# Designing an antibody Fv against a Korravirus minor tail protein

Target, the Korravirus minor tail protein: MKLVHLLNAETQEFEWINVNSIGRFWASKNRSEAAGGQSNTIIEFRHSGAFEVEYEINPYELSAQL

Starting Fv, numbered sequentially along each chain: VH: QVQLVQSGAEVKKPGSSVKVSCKASGGTFSSPVTSWVRQAPGQGLEWMGWIDSFDRITNYAQKFQGRVIITADESSNTAYMELNSLKSEDTAVYYCAKDYDDDDDPRSFNPSFTLGIWGQGTMVTVSS VL: DIVLTQTPLSLPVSLGDQASISCRSSQSSVDLNGDSLFHWYLQKPGQSPKLLIYKATNRASGVPDRFSGSGSGTDFTLKISRVEAEDLGVYFCSQVSPIFTITFGAGTKLELK

Here is the predicted structure of the unmutated complex.
Amino acid sequence: MKLVHLLNAETQEFEWINVNSIGRFWASKNRSEAAGGQSNTIIEFRHSGAFEVEYEINPYELSAQL
Amino acid sequence: QVQLVQSGAEVKKPGSSVKVSCKASGGTFSSPVTSWVRQAPGQGLEWMGWIDSFDRITNYAQKFQGRVIITADESSNTAYMELNSLKSEDTAVYYCAKDYDDDDDPRSFNPSFTLGIWGQGTMVTVSS
Amino acid sequence: DIVLTQTPLSLPVSLGDQASISCRSSQSSVDLNGDSLFHWYLQKPGQSPKLLIYKATNRASGVPDRFSGSGSGTDFTLKISRVEAEDLGVYFCSQVSPIFTITFGAGTKLELK
Repeated sequence: MKLVHLLNAETQEFEWINVNSIGRFWASKNRSEAAGGQSNTIIEFRHSGAFEVEYEINPYELSAQL
Repeated sequence: QVQLVQSGAEVKKPGSSVKVSCKASGGTFSSPVTSWVRQAPGQGLEWMGWIDSFDRITNYAQKFQGRVIITADESSNTAYMELNSLKSEDTAVYYCAKDYDDDDDPRSFNPSFTLGIWGQGTMVTVSS
Repeated sequence: DIVLTQTPLSLPVSLGDQASISCRSSQSSVDLNGDSLFHWYLQKPGQSPKLLIYKATNRASGVPDRFSGSGSGTDFTLKISRVEAEDLGVYFCSQVSPIFTITFGAGTKLELK
């Protein structure tokens, strides 16, 4: 089981995310200092209604951790 | 189909800089990523770096880190590559290229850097 | 850094021959779907490179079915079942690292005997 530690853009709390729960993701229009001044990432989680959450990490960096 | 048109050939002196432009035109979709690849006479292909103009991210090959600056102007669909402190070994044809996206789902980040669209190349000659 | 070793560097052929080009990588690299981040390009004399095969096995648009790519992990092969004059040129393999750097092999010149 592989986990990533991501900053939730809305709550501003770090969350441990199981990599296997990650479906699609893409660049957000929103930027943040935690994402290096670059785009945040929107994650669509697998299962249960395709729930979406925005995290303060750039999608290239997220992809490299998966 | 997207076409990439590059600026014309340049002759430069050692120690100077060159800035090559790459304008994208035509087609109904194109990747925001532009890669730069050079080829010295009689030699192979050498990746220099890329820019993602949407995410505003650059990635440079280690060899060129500190000498290369890759930028983009979204309003003109033009990417630029500037190489500083030129040396004779920088004499090469400089190509821009774009990713060929066979899956155009904007809500699915999975880049492959499949360079399917290439500019015509720009010859840069560095000599005294 | 990825190292790509491409063999042979020169491949003399007669028209109609089968040709085989090998590319070995120092590391494996796959995309989020598990597809190899490995591509083949052809550069004809005086022209820009052109994409031939992407993700190890997929022919790009307009590429004849006499071209086939195979391999996974670190060992990749490009085959041409019957070489035609328009196939002459330099073939480059390429791999994209997990941090999205791009490497090219040294090239294989396909030329007439």

Nothing here is measured: every structure and every effect on binding is a model's prediction.

## Around target Y60

Is heavy W50V + D55A predicted to gain or lose affinity against the starting design?

Result: Neither; predicted affinity is about unchanged, so the starting design stays. In CDR-H2, the smaller V50 loses the tryptophan's contact with target Y60. A55 gives up a hydrogen bond to target R31 but bonds backbone to backbone with target S39. Heavy R107 gains a salt bridge to target E44, which may help offset the losses.

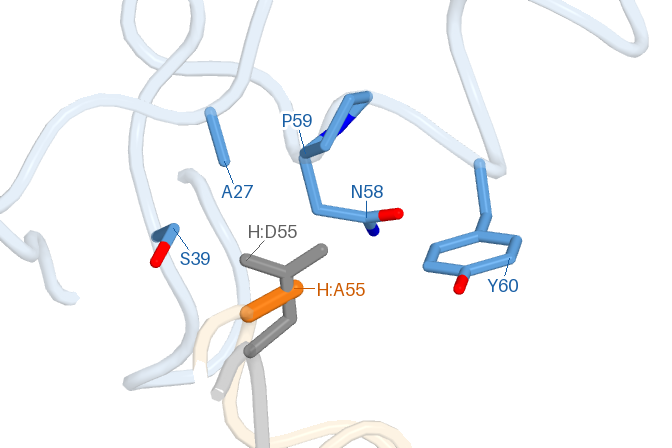
Heavy D55A beside target S39 and Y60, with the old side chain gray, the new one orange and target residues blue. These views use one predicted model apiece and draw its polar contacts as dashes; the text goes by what most predictions agree on, which may be fewer bonds.

I need a binder at least as good as the best design so far. Is heavy D52M + I57N + R107F + F109W expected to clear that bar?

Result: No, it is predicted to fall far short, with no reliable bound structure. The swaps disturb heavy D52's hydrogen bond to target Y60, heavy I57's contact with that ring and heavy R107's salt bridge to target E52. They also enlarge heavy F109, which lies against target F25, P59, Y60 and S63. No single swap can be blamed.

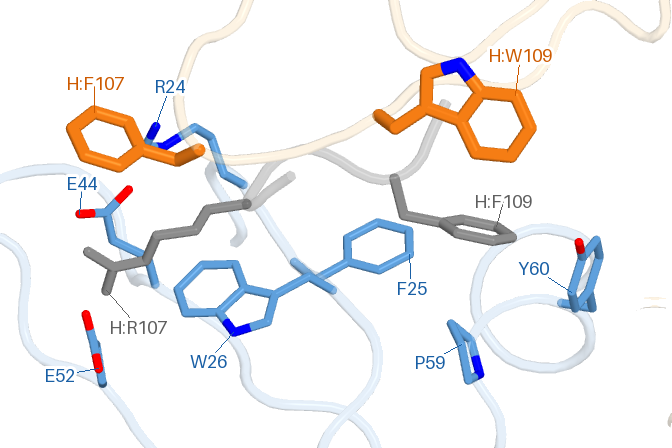
Heavy R107F + F109W, laid onto the earlier pose, near target F25, W26, E52 and Y60.

Does heavy D52I + light L32Y make the modelled binder less effective?

Result: Yes, far less, and the model cannot place it with confidence. Isoleucine cannot supply the aspartate's hydrogen bond to target Y60, while tyrosine adds bulk where light L32, in CDR-L1, touches target F25 and L66. Either could be responsible.

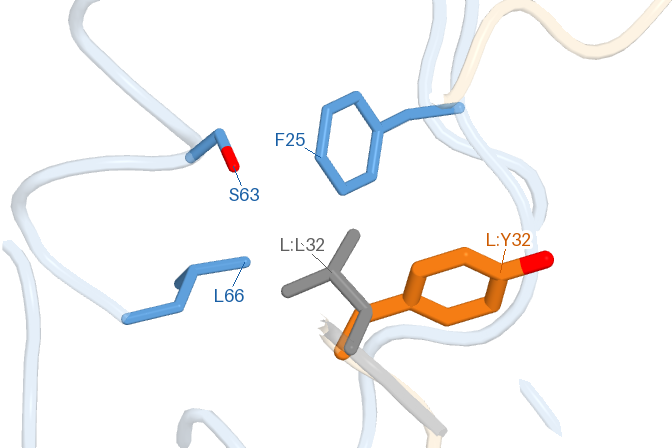
Light L32Y, laid onto the earlier pose, near target F25, S63 and L66.

Can you tell whether heavy D52H + S108I + F109Y + P111S damages the predicted interface?

Result: Yes, binding likely suffers badly, and no dependable complex emerges. Heavy D52 is again replaced. In CDR-H3, heavy S108 grows beside target R24, heavy F109 acquires a hydroxyl that may not fit, and heavy P111, which only grazes target Y60, loses its rigid ring.

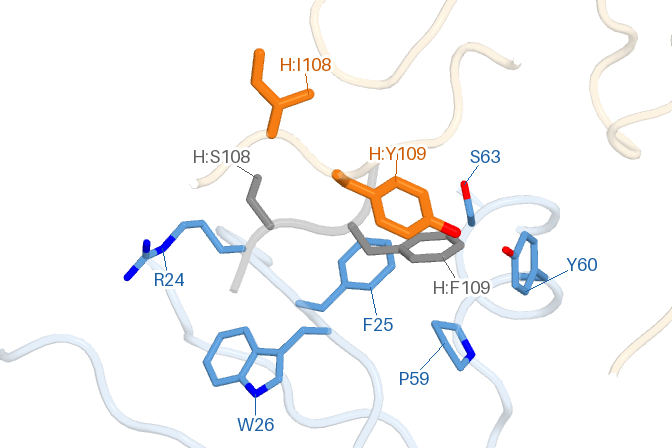
Heavy F109Y + S108I, laid onto the earlier pose, near target R24, F25 and Y60.

## The target's R24–A27 strand and R31 loop

Claim: heavy F54L + S108Q and the best design so far have about equal predicted affinity. True or false?

Result: False; the candidate is predicted to bind better, and both swaps carry forward. Heavy L54 loses contact with target A27 but keeps its backbone hydrogen bond to target R31. Heavy Q108 rests against target R24, as serine did. The gain may come from neighbours: heavy D55 adds a backbone pairing with target S39, and heavy R107 now reaches target R24 and forms a salt bridge with target E44.

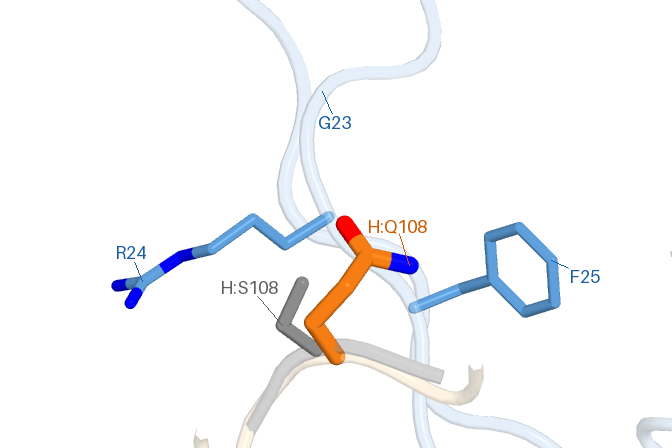
Heavy S108Q beside target G23, R24 and F25.

Does predicted affinity rise or fall with heavy W50F + L54F + R56Y + light L32V?

Result: Neither; it stays about level, and the swaps are not kept. Heavy F50 still meets target Y60. Heavy Y56 removes a positive charge beside target R31 and adds a backbone hydrogen bond to target Q38. Perhaps cancelling this, heavy F54 makes only glancing contacts, light V32 loses target F25, and heavy D55's backbone pairing with target S39 disappears.

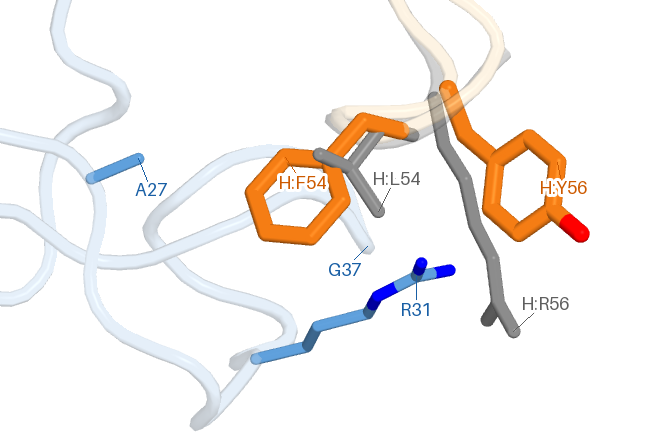
Heavy R56Y + L54F near target A27, R31 and G37.

Is heavy W50I + Q108H + F109L + light L32I predicted to at least match the best design so far?

Result: No, it falls far short in the model, which finds no convincing way to dock it. Heavy W50 and F109 both lose aromatic rings that lie against target Y60, while the residues touching target R24 and F25 also change. Smaller side chains at heavy 50 and light 32 were tolerated earlier, so suspicion leans toward heavy 108 and 109.

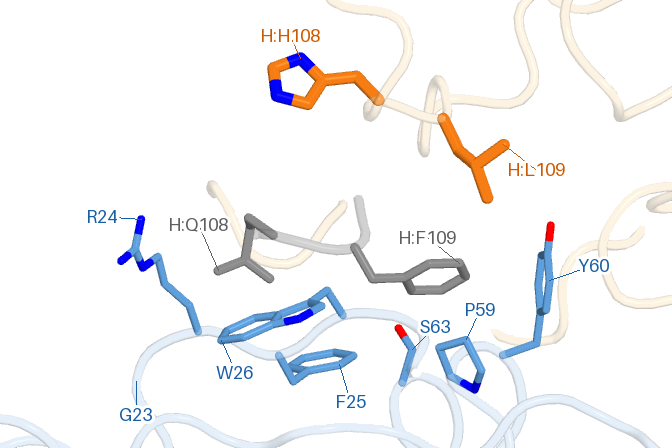
Heavy F109L + Q108H, laid onto the earlier pose, near target R24, F25 and Y60.

## Target Q38, S39 and the N58–E61 stretch

Does heavy I57P + F113T weaken predicted binding?

Result: Yes, greatly, leaving the binding mode uncertain. Heavy I57 spans target Q38, N58 and Y60, and proline there may distort CDR-H2. Threonine also removes the ring that heavy F113 sets against target Y60.

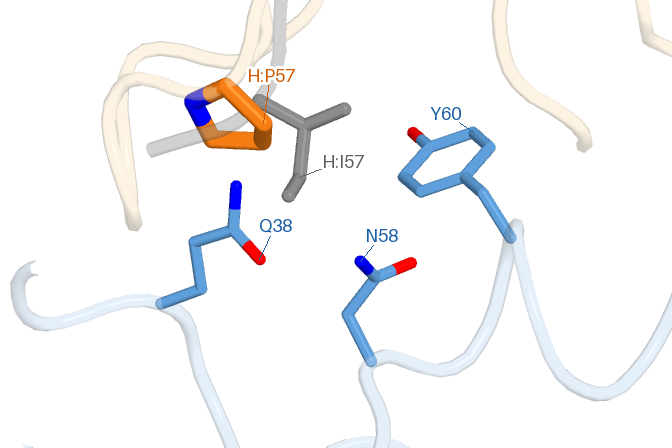
Heavy I57P, laid onto the earlier pose, near target Q38, N58 and Y60.

Would heavy D52F + L54F + I57Y + F109L harm the modelled interface?

Result: Yes, binding likely suffers severely, with no trustworthy structure to inspect. Heavy F54 restores a starting residue, and heavy Y57 adds bulk near target N58. The likelier causes are losing heavy D52's hydrogen bond to target Y60 and heavy F109's ring, since both positions also changed in earlier large setbacks.

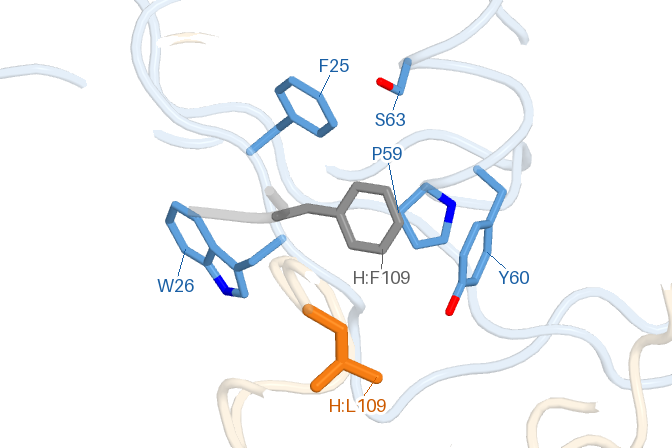
Heavy F109L, laid onto the earlier pose, near target F25, P59 and Y60.

True or false: heavy V33P + L54F + D55I + I57Y is predicted to bind about as well as the best design so far.

Result: False; it is predicted to bind better, and all these swaps carry forward. Where heavy D55 engaged only target S39, I55 nestles against target A27, S39, N58, P59 and Y60 and keeps the backbone pairing with S39. Heavy Y57 retains the isoleucine's partners and extends to target E61. Heavy F54 regains target A27 and adds a backbone hydrogen bond to target S39, while heavy P33, in CDR-H1, skims target Y60 as valine did. Fuller nonpolar packing plausibly explains the gain, though no swap is tested alone.

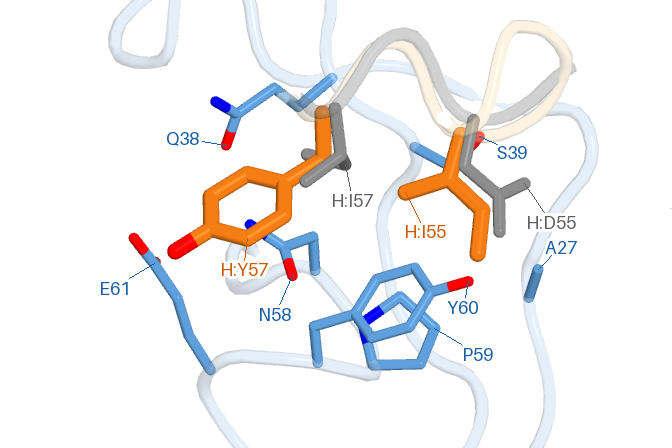
Heavy D55I + I57Y among target A27, Q38, S39, P59, Y60 and E61.

## The CDR3 loops and their CDR-H2 neighbours

Tell me whether heavy D52I + Y57G + F109W + light P98L gains or loses predicted affinity.

Result: It is predicted to lose a great deal, and its placement becomes unreliable. Glycine strips away heavy Y57's broad contact surface, heavy D52's hydrogen bond to target Y60 is forfeited, and tryptophan may crowd heavy F109's site. Light P98 only brushes target A64, so its contacts say little.

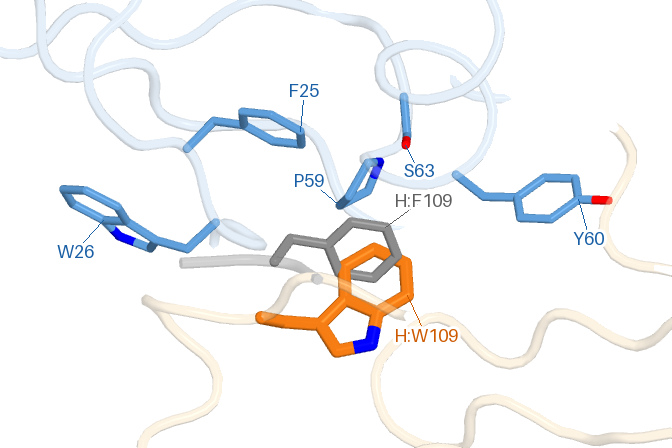
Heavy F109W near target F25, P59, Y60 and S63.

If the best design so far sets the bar, is heavy R107F + Q108W expected to reach it?

Result: Yes, it roughly matches it in prediction, but does not replace it. Heavy F107 keeps contact with target W26, and heavy W108 lies against target R24. Heavy R107's salt bridges to target E44 and E52 vanish, as does heavy D105's to target R24. These bridges appear dispensable, perhaps because aromatic packing and relief of the repulsion between heavy R107 and target R24 compensate.

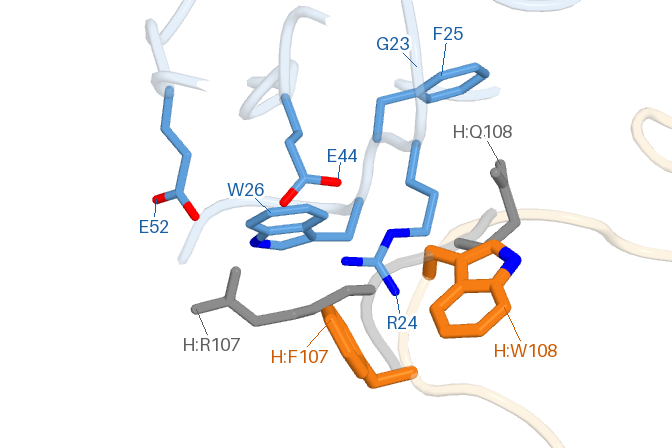
Heavy R107F + Q108W near target R24, W26, E44 and E52.

Does heavy I55P + R107S + light P98I + F100L render the binder less effective in the model?

Result: Yes, far less, with no credible bound arrangement. Proline lacks a backbone NH and may upset heavy 55's pairing with target S39. Serine removes heavy R107's reach to target W26 and the glutamates. In CDR-L3, light F100 loses its ring beside target Y60 and S63, and light P98 changes near target A64. Their shares cannot be separated.

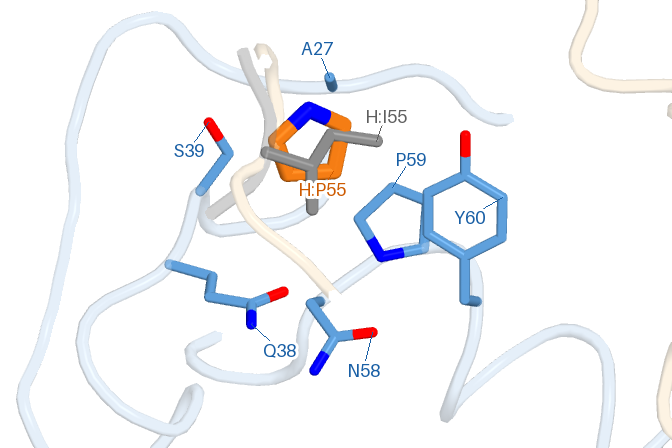
Heavy I55P near target A27, S39, P59 and Y60.

Is heavy I55Y + F113Y expected to damage the interface?

Result: Yes, binding likely suffers greatly, even though heavy Y113 adds a hydrogen bond to target Y60. Heavy Y55 still touches target A27, P59 and Y60 and gains a backbone hydrogen bond to target N58, but loses target S39. Heavy F54 also lets go of target A27, R31 and S39, suggesting that tyrosine at 55 is too large and displaces the loop.

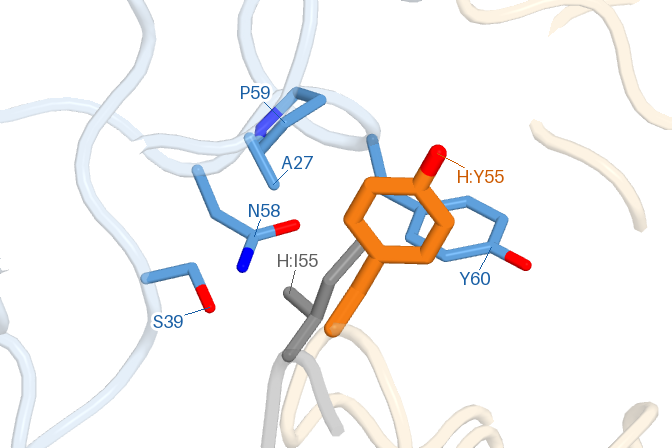
Heavy I55Y near target A27, S39, N58, P59 and Y60.

Claim: heavy R56T + F109I leaves predicted binding about the same. True or false?

Result: False; the candidate is predicted to bind worse. Heavy T56 trades like-charge proximity to target R31 for a hydrogen bond and touches target G37. Heavy I109 keeps target P59 and Y60 but loses target S63 and F25, including the backbone pairing. Heavy R107 pairs with target A27 instead, while heavy F54 and D105 lose contacts. Since heavy 56 tolerated tyrosine, losing the ring at 109 is the likelier cause.

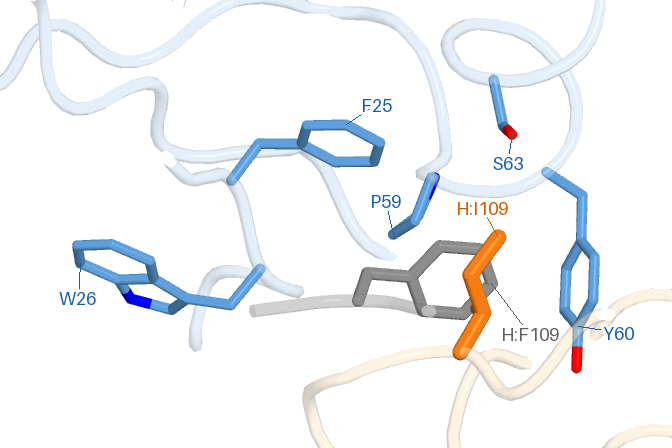
Heavy F109I near target F25, P59, Y60 and S63.

Is heavy Y57N + light F100L predicted to gain or lose affinity?

Result: Neither; predicted affinity is about unchanged, and the swaps are not kept. Heavy N57 loses target N58 and E61 but still touches target Y60 and hydrogen-bonds to target Q38. Light L100 keeps target Y60 and loses S63. Heavy P111 and F113 also slip off target Y60, and the contacts do not fully explain why so little changes.

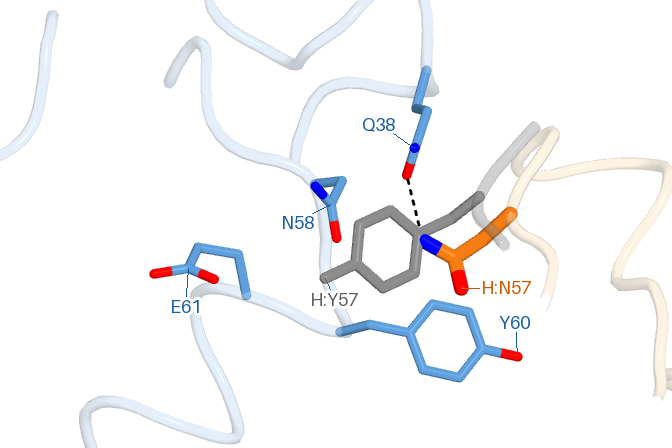
Heavy Y57N near target Q38, N58, Y60 and E61.

## What this target wants from a binder

The best design overall carries heavy V33P + D55I + I57Y + S108Q, with heavy F54 restored. It has a confidently modelled interface and is predicted to bind far better than the start.

Final sequence: VH: QVQLVQSGAEVKKPGSSVKVSCKASGGTFSSPPTSWVRQAPGQGLEWMGWIDSFIRYTNYAQKFQGRVIITADESSNTAYMELNSLKSEDTAVYYCAKDYDDDDDPRQFNPSFTLGIWGQGTMVTVSS VL: DIVLTQTPLSLPVSLGDQASISCRSSQSSVDLNGDSLFHWYLQKPGQSPKLLIYKATNRASGVPDRFSGSGSGTDFTLKISRVEAEDLGVYFCSQVSPIFTITFGAGTKLELK

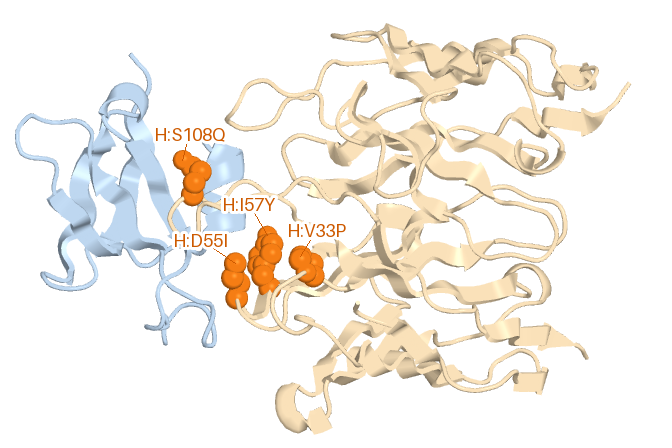
The whole final complex, with the target pale blue, the binder pale orange and side chains that differ from the start as orange spheres.

The predictions favor surrounding target Y60 with nonpolar side chains, held by backbone pairings from heavy 55 to target S39 and from heavy 109 to target F25. They favor aspartate at heavy 52 to hydrogen-bond with target Y60, and phenylalanine at heavy 109. Every candidate changing either fares worse, though always alongside other swaps. Heavy 55 does best with a medium-sized hydrophobic residue, isoleucine, accompanied by tyrosine at 57 and phenylalanine at 54. Heavy 113 is safest as phenylalanine.

There appears to be more freedom at heavy 50, 56, 107 and 108 and light 32 and 100, and heavy 57 also accepts asparagine. The predictions argue against proline at heavy 55 or 57, a large ring at heavy 55, and any added hydrogen bond that comes at the expense of the pairings with target S39 and F25.